# Nanobody substitutions against an ascorbate-specific PTS EIIA component

Our target is the EIIA component of a bacterial ascorbate-specific PTS system.

Target sequence: MLLQDILDNHLTSYHTSFSTWQEAIQGCGETLIQEGFIDERYVEAIIQCVTEYGPYIVLVKDVAMPHSTLGAEGVYKTGIGFMKVETPVVFDEHDREKDARLFFTLAAVNSDQHLENMMQLSELLMNEEIVRDLLEVQNDDDLRKVIEKYN

Starting nanobody, numbered sequentially like the target: QVQLVESGGGLVQAGGSLRLSCAASGRTSVLNAMGWFRQAPGKEREFVAAIRLRGGSTYYADSVKGRFTISRDNAKNTVYLQMNSLKPEDTAVYYCAASLLSSVLTLEQFYDYWGQGTQVTVSS

This is the structural model for those sequences.
Amino acid sequence: MLLQDILDNHLTSYHTSFSTWQEAIQGCGETLIQEGFIDERYVEAIIQCVTEYGPYIVLVKDVAMPHSTLGAEGVYKTGIGFMKVETPVVFDEHDREKDARLFFTLAAVNSDQHLENMMQLSELLMNEEIVRDLLEVQNDDDLRKVIEKYN
Amino acid sequence: QVQLVESGGGLVQAGGSLRLSCAASGRTSVLNAMGWFRQAPGKEREFVAAIRLRGGSTYYADSVKGRFTISRDNAKNTVYLQMNSLKPEDTAVYYCAASLLSSVLTLEQFYDYWGQGTQVTVSS
Repeated sequence: MLLQDILDNHLTSYHTSFSTWQEAIQGCGETLIQEGFIDERYVEAIIQCVTEYGPYIVLVKDVAMPHSTLGAEGVYKTGIGFMKVETPVVFDEHDREKDARLFFTLAAVNSDQHLENMMQLSELLMNEEIVRDLLEVQNDDDLRKVIEKYN
Repeated sequence: QVQLVESGGGLVQAGGSLRLSCAASGRTSVLNAMGWFRQAPGKEREFVAAIRLRGGSTYYADSVKGRFTISRDNAKNTVYLQMNSLKPEDTAVYYCAASLLSSVLTLEQFYDYWGQGTQVTVSS
């Protein structure tokens, strides 16, 4: 199960707020860097892409899937990180439908694995009940309860 | 995996009409948008039209507004491009594309799946 894999790989983090969306993107990459999935170049690439093209990473209100459109530079292992932020991160003051509190950072060593990760995560997050429950998660114990409820 | 197959291209005289089809197969339930791009010889591939599969919002390049209509048939997982009042400058290979993302539909790097293309030739 995707959420269980994230938990087992130690790729979760929890924050109250970030001053900027750039700092939020840096934050969502921290566990992936610590666990050897990516380095700082990949995080910088995501920031560059969002700066240039706007918040394409937002799937639906409250949910972002940070990833780069520039390929896999700085990616060493395929995986997904999870970050919860209590105060919505604002990407565009003129489009608050792009605010996000759930961040699923996608890292993949090639295009096929990237598309599979996006597809699997999109299928999970299309369930509005799961998204509502994930928005209440504040720690790994809360995340375990969500995993158990939807198993 | 998602596969896209275009059909309906061909030769048509200026002022005529043509309808392109793009059939999607595989794990299509996760797609949020489909669109059409085109590439004329020696030119960059350019956006033509897109439709959000949830909500049905449509988007058009300025060069085709009023002449082209994008539509969908959810039962068949098929998107259509109705092209009316065709001009020689519409001559290109037309590519169908699909996206998992819902926010930027006019740039090709935000489309995750691509078809092989279908040739449209408009004679004067």

Every structure and binding outcome here is a computer prediction, not a measurement.

## 1. D to H at position 112

Against the starting design, D to H at position 112 wins on predicted binding by a wide margin. In the binder's CDR3, D112 touches the target's L115, while histidine reaches both L115 and M118. The binder's S29 also picks up target M126. A ring that can stay neutral probably suits this greasy helix surface better than a charged carboxylate. We carry this mutant forward as the best design so far.

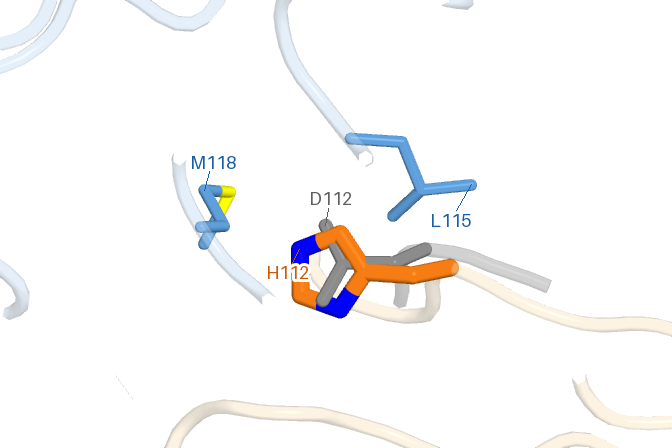
D to H at position 112 beside target L115 and M118, with the old side chain gray, the new one orange and target residues blue. In every panel, a dashed line is a polar contact in that particular model; the text goes by what most predictions agree on, which may be fewer bonds.

## 2. S to W at position 102, H to V at position 112

S to W at position 102, together with H to V at position 112, makes predicted binding much weaker. In CDR3, S102 only grazes target L59, whereas tryptophan lies against V58 and L59 and hydrogen-bonds to their backbone. But valine gives up target M118, and the binder's R52 approaches the like-charged target K98. Binder S29 loses M126, and binder L101 trades H67 for Y56. We cannot divide the blame, and we keep mutant 1.

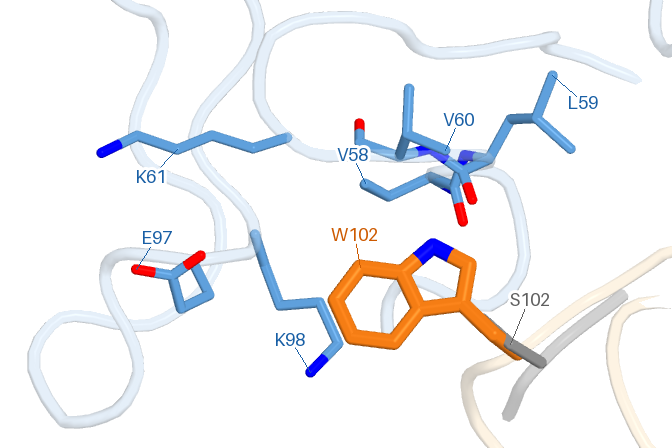
S to W at position 102, with target V58, L59, V60, K61, E97 and K98.

## 3. F to Y at position 110

Let's talk about F to Y at position 110. It is predicted to hurt binding badly. The CDR3 phenylalanine nestles among target Y53, Y56 and T69, and with tyrosine the complex can no longer be modelled reliably. The only addition is a hydroxyl, so perhaps this spot has no room or polar partner for it.

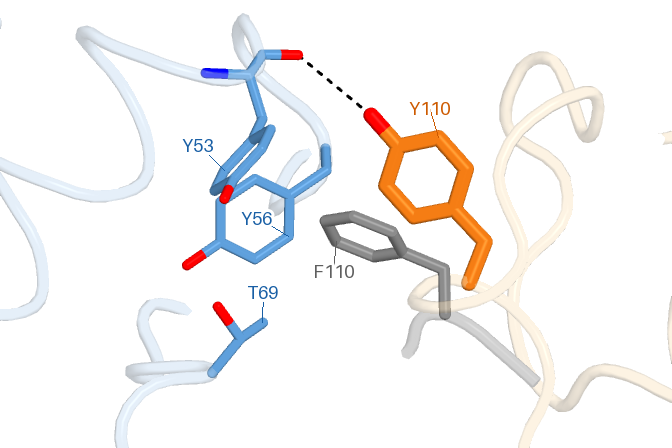
F to Y at position 110, with target Y53, Y56 and T69.

## 4. N to Y at position 32, H to Y at position 112

With N to Y at position 32 and H to Y at position 112, the binder is expected to hold the target far more loosely. In CDR1, N32 skims target L59, and tyrosine settles against L59 and V60. Y112 keeps histidine's partners, L115 and M118, but the binder's L101 loses target H67. Either larger ring may shift CDR3. Touching M118 from position 112 is evidently no guarantee.

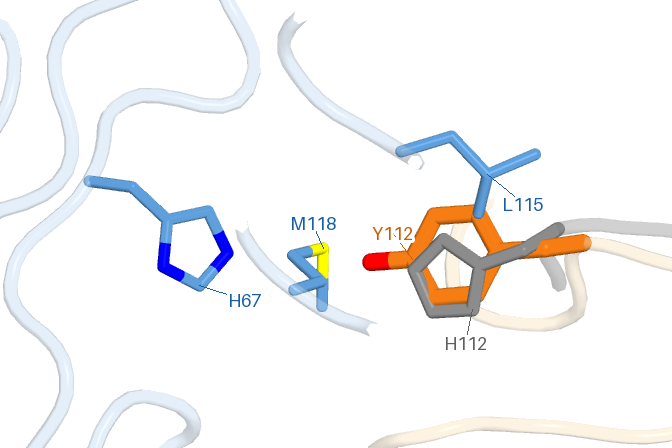
H to Y at position 112, with target H67, L115 and M118.

## 5. H to T at position 112

The mutant with H to T at position 112 is predicted to bind less avidly than the best design so far. Threonine loses target M118 and only brushes L115. Binder L101 also leaves target H67, and binder R52 nears the positive target K98. Here position 112 changes alone, suggesting that a short, branched side chain cannot fill the space histidine occupies.

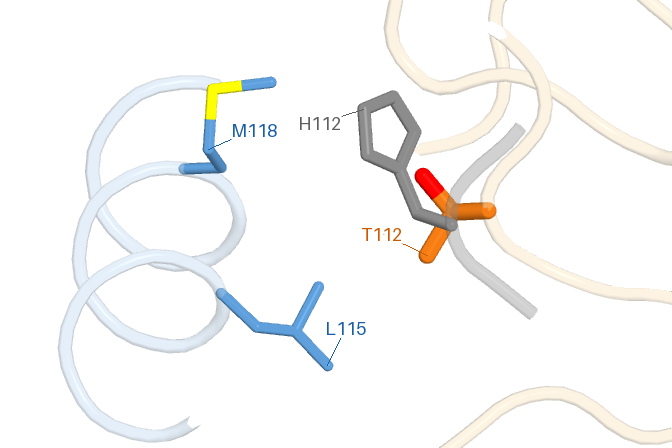
H to T at position 112, with target L115 and M118.

## 6. L to Q at position 101

Against the best design so far, L to Q at position 101 loses heavily on predicted binding. This CDR3 leucine rests against target H67 and M118. Glutamine exchanges those contacts for a hydrogen bond to the backbone of target Y56, and binder S29 slips off M126. The bond apparently does not repay the lost nonpolar packing.

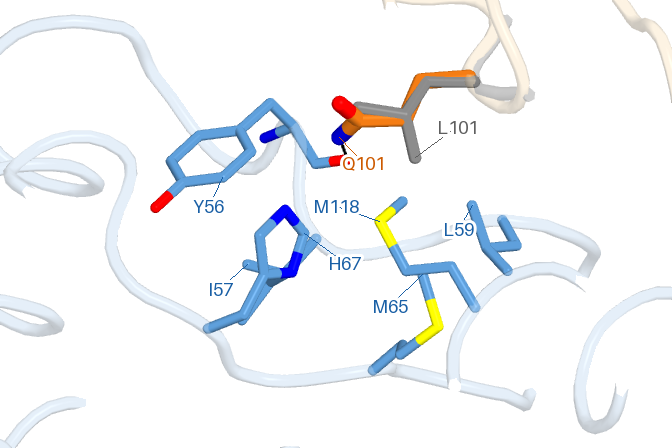
L to Q at position 101, with target Y56, I57, L59, M65, H67 and M118.

## 7. V to F at position 30

V to F at position 30 makes computed binding weaker. The CDR1 valine sits against M119, S122 and E123 on the target's helix, and phenylalanine extends that reach to M126. Meanwhile, binder S29 loses M126, and binder R27 loses its salt bridge to target E116. The bulky ring seems to gain its contact by displacing its neighbors.

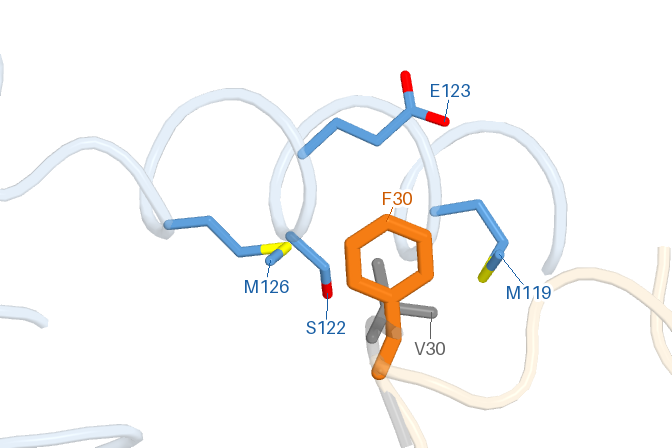
V to F at position 30, with target M119, S122, E123 and M126.

## 8. N to K at position 32

Let's talk about N to K at position 32. It leaves predicted binding about the same. Asparagine grazes target L59, and lysine makes similarly faint contact with L59 and V60. This position seems peripheral enough to accept a flexible, charged side chain. We stay with mutant 1.

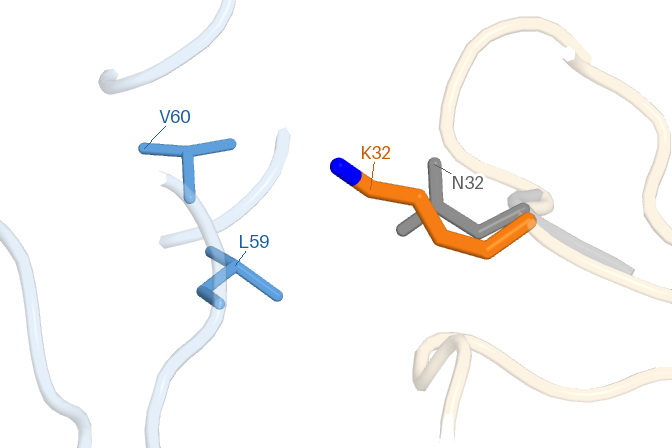
N to K at position 32, with target L59 and V60.

## 9. G to S at position 55, H to D at position 112

With G to S at position 55 and H to D at position 112, the binder is modelled to grip the target much more loosely. Position 55, in CDR2, has no lasting target contact either way. Aspartate at 112 keeps target L115 but drops M118. Binder S29 loses M126, binder V30 loses S122, and binder L101 exchanges H67 for L59. Undoing our first substitution could account for the result, though the serine's own effect is unknown.

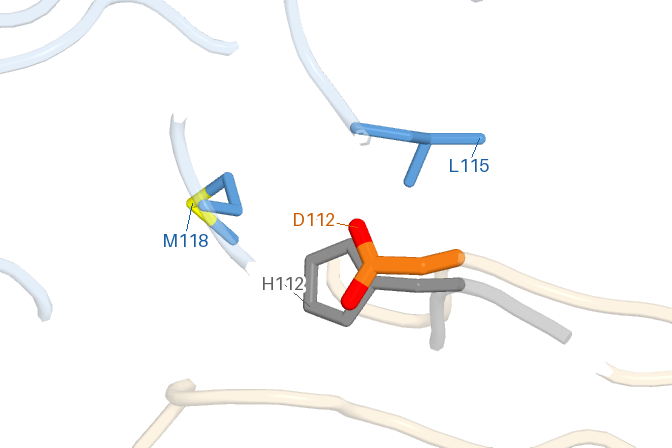
H to D at position 112, with target L115 and M118.

## 10. L to T at position 100

The mutant with L to T at position 100 is expected to bind far less avidly than the best design so far. In CDR3, L100 leans on target M118, and with threonine no dependable binding arrangement emerges. A shorter, more polar side chain presumably covers this methionine poorly.

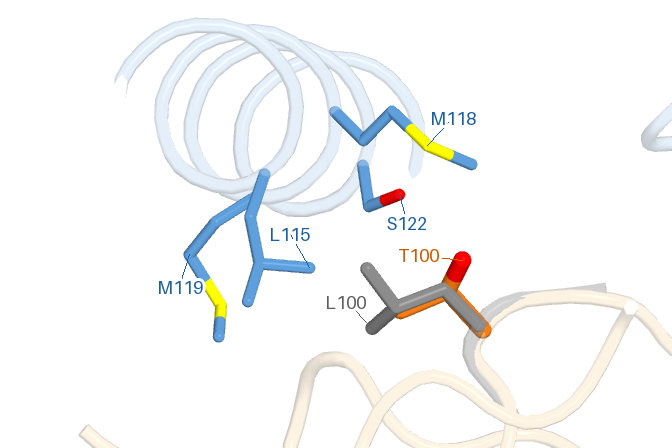
L to T at position 100, laid onto the earlier design's pose, with target L115, M118, M119 and S122.

## 11. L to F at position 101, S to M at position 102

Against the best design so far, L to F at position 101 with S to M at position 102 loses badly on computed binding. Phenylalanine keeps target H67 and M118 and adds I57, V58, L59 and M65. Methionine meets target V60, where serine only skimmed L59. Binder S29 loses M126, but otherwise the contacts look richer and do not explain the result. Crowding by either substitution is one possibility.

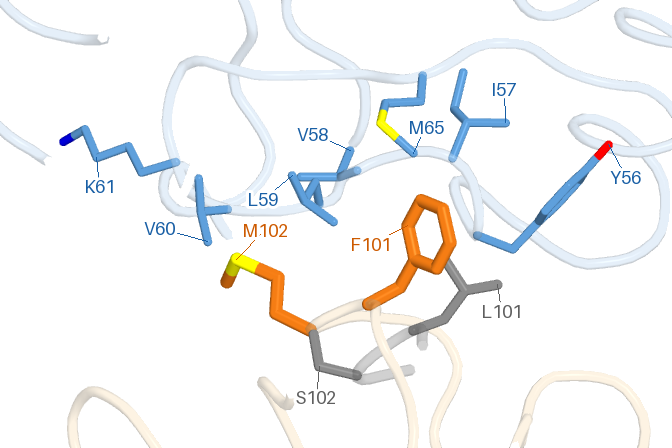
L to F at position 101 and S to M at position 102, with target Y56, I57, V58, L59, V60, K61 and M65.

## 12. Y to K at position 113

Y to K at position 113 makes no real difference to predicted binding. The CDR3 tyrosine covers target L115 and M119, while lysine just brushes L115. Binder H112 also loses L115, and binder Q109 gains target T69. Either that gain compensates, or the lost contacts contribute little. Mutant 1 remains our reference.

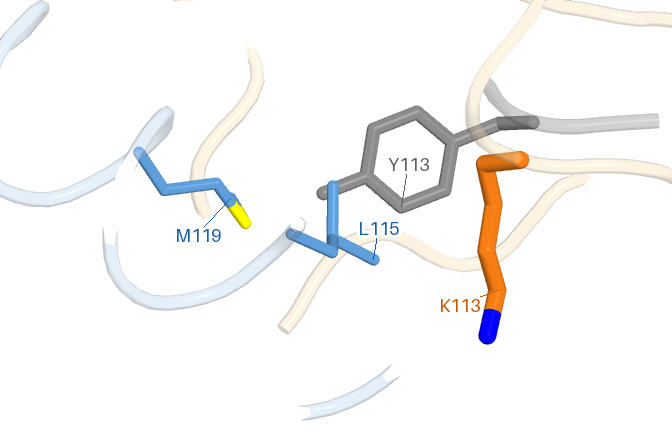
Y to K at position 113, with target L115 and M119.

## 13. L to H at position 100

Let's talk about L to H at position 100. It is expected to hurt binding severely. Leucine's contact with target M118 gives way to a complex that cannot be placed with any certainty. Threonine fares similarly here, so this site probably needs leucine's nonpolar character, its shape, or both.

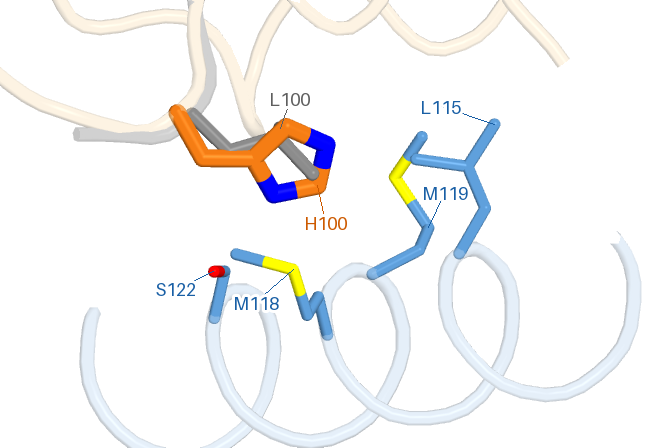
L to H at position 100, laid onto the earlier design's pose, with target L115, M118, M119 and S122.

## 14. S to R at position 29, L to T at position 100

With S to R at position 29 and L to T at position 100, the binder is predicted to hold on far more loosely. In CDR1, serine's contact with target M126 fades to a graze with arginine. T100 only skims target L59, M118 and S122, and binder L101 loses H67. Since the threonine is so costly alone, we learn little about the arginine.

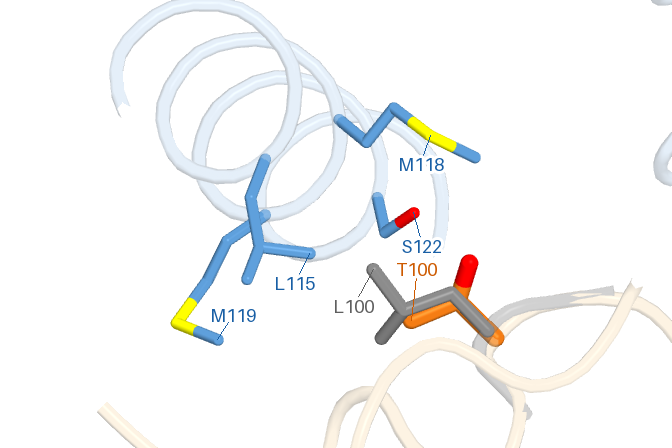
L to T at position 100, with target L115, M118, M119 and S122.

## 15. S to D at position 29

The mutant with S to D at position 29 is predicted to bind less avidly than the best design so far. Aspartate still touches target M126. However, binder R27 loses its salt bridge to E116 and lies against E123, which binder V30 no longer reaches. A negative charge near this acidic stretch of helix may unsettle CDR1.

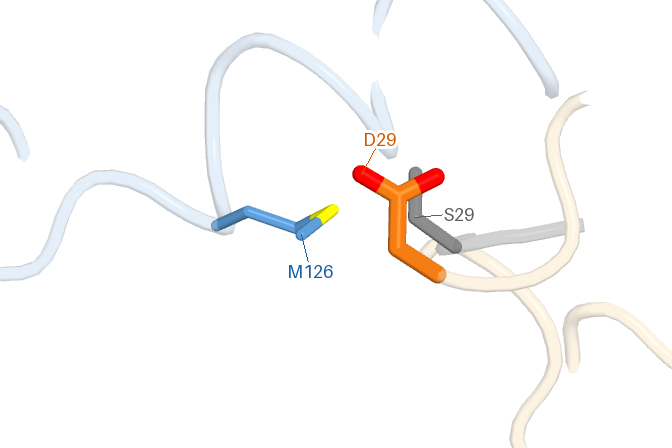
S to D at position 29, with target M126.

## 16. S to A at position 29, V to P at position 30

Against the best design so far, S to A at position 29 with V to P at position 30 wins on predicted binding. Alanine retains serine's contact with target M126. Proline keeps valine's M119, S122 and E123 and adds M126. Phenylalanine reaches M126 too, but this time binder R27 keeps its bridge to E116. Alanine may suit the methionine, and proline may stiffen the loop, though we cannot credit either alone. We carry both forward.

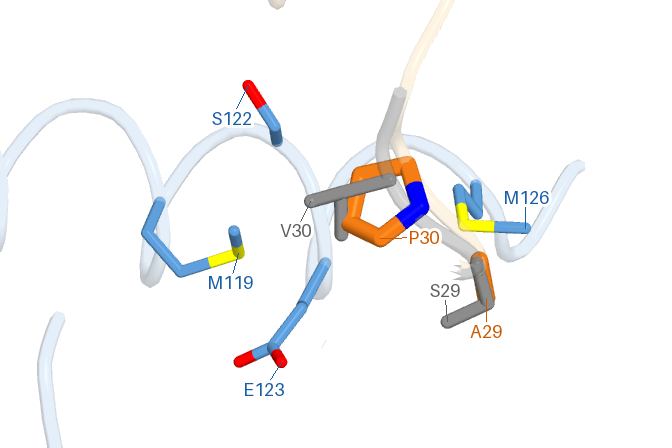
V to P at position 30 and S to A at position 29, with target M119, S122, E123 and M126.

## 17. S to M at position 103

S to M at position 103 makes predicted binding much weaker than that of mutant 16. The CDR3 serine lies lightly against target P55, Y56 and K98, and methionine leaves us without a trustworthy model of the complex. There may be too little room for a long side chain here.

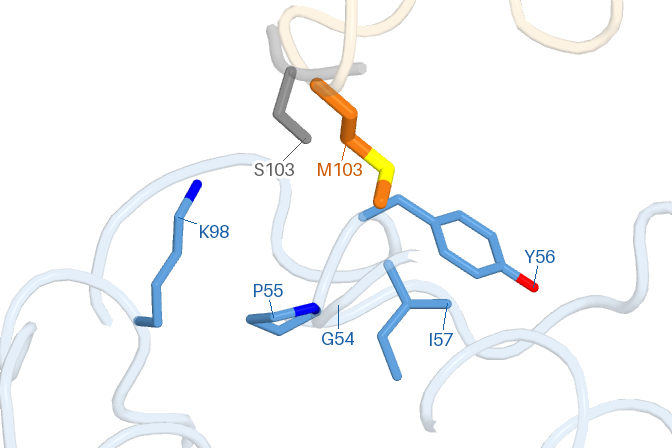
S to M at position 103, laid onto the earlier design's pose, with target G54, P55, Y56, I57 and K98.

## What this target wants

The best design overall is mutant 16, combining D to H at position 112, S to A at position 29 and V to P at position 30. Its interface is modelled with confidence, and it is predicted to bind far better than the starting design.

Final sequence: QVQLVESGGGLVQAGGSLRLSCAASGRTAPLNAMGWFRQAPGKEREFVAAIRLRGGSTYYADSVKGRFTISRDNAKNTVYLQMNSLKPEDTAVYYCAASLLSSVLTLEQFYHYWGQGTQVTVSS

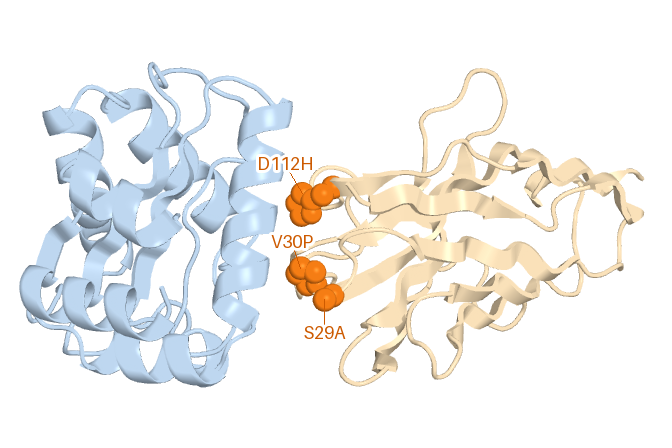
The whole final complex, with the target pale blue, the binder pale orange and side chains that differ from the start as orange spheres.

The predictions favor close-fitting coverage of the target's helix from L115 to M126. Around target M118, they prefer leucines at binder positions 100 and 101, the latter also reaching H67, and histidine at 112. In CDR1, they favor the compact, nonpolar pair A29 and P30 against M126, with R27 free to pair with target E116 and E123.

At the other patch, they prefer phenylalanine at binder position 110, among target Y53, Y56 and T69, and serine over methionine at 103. Binder L107 and Q109 also engage Y53, but neither is varied here. Positions 32 and 113 each tolerate lysine without a gain.

The predictions argue against polar replacements at 100 and 101, a hydroxyl on the ring at 110, aspartate at 29 or 112, threonine at 112 and a bulky ring at 30. They also counsel caution about adding bulk toward the target's V58 to V60 loop, since every mutant with new packing there from a larger side chain fares much worse, though always with two substitutions at once.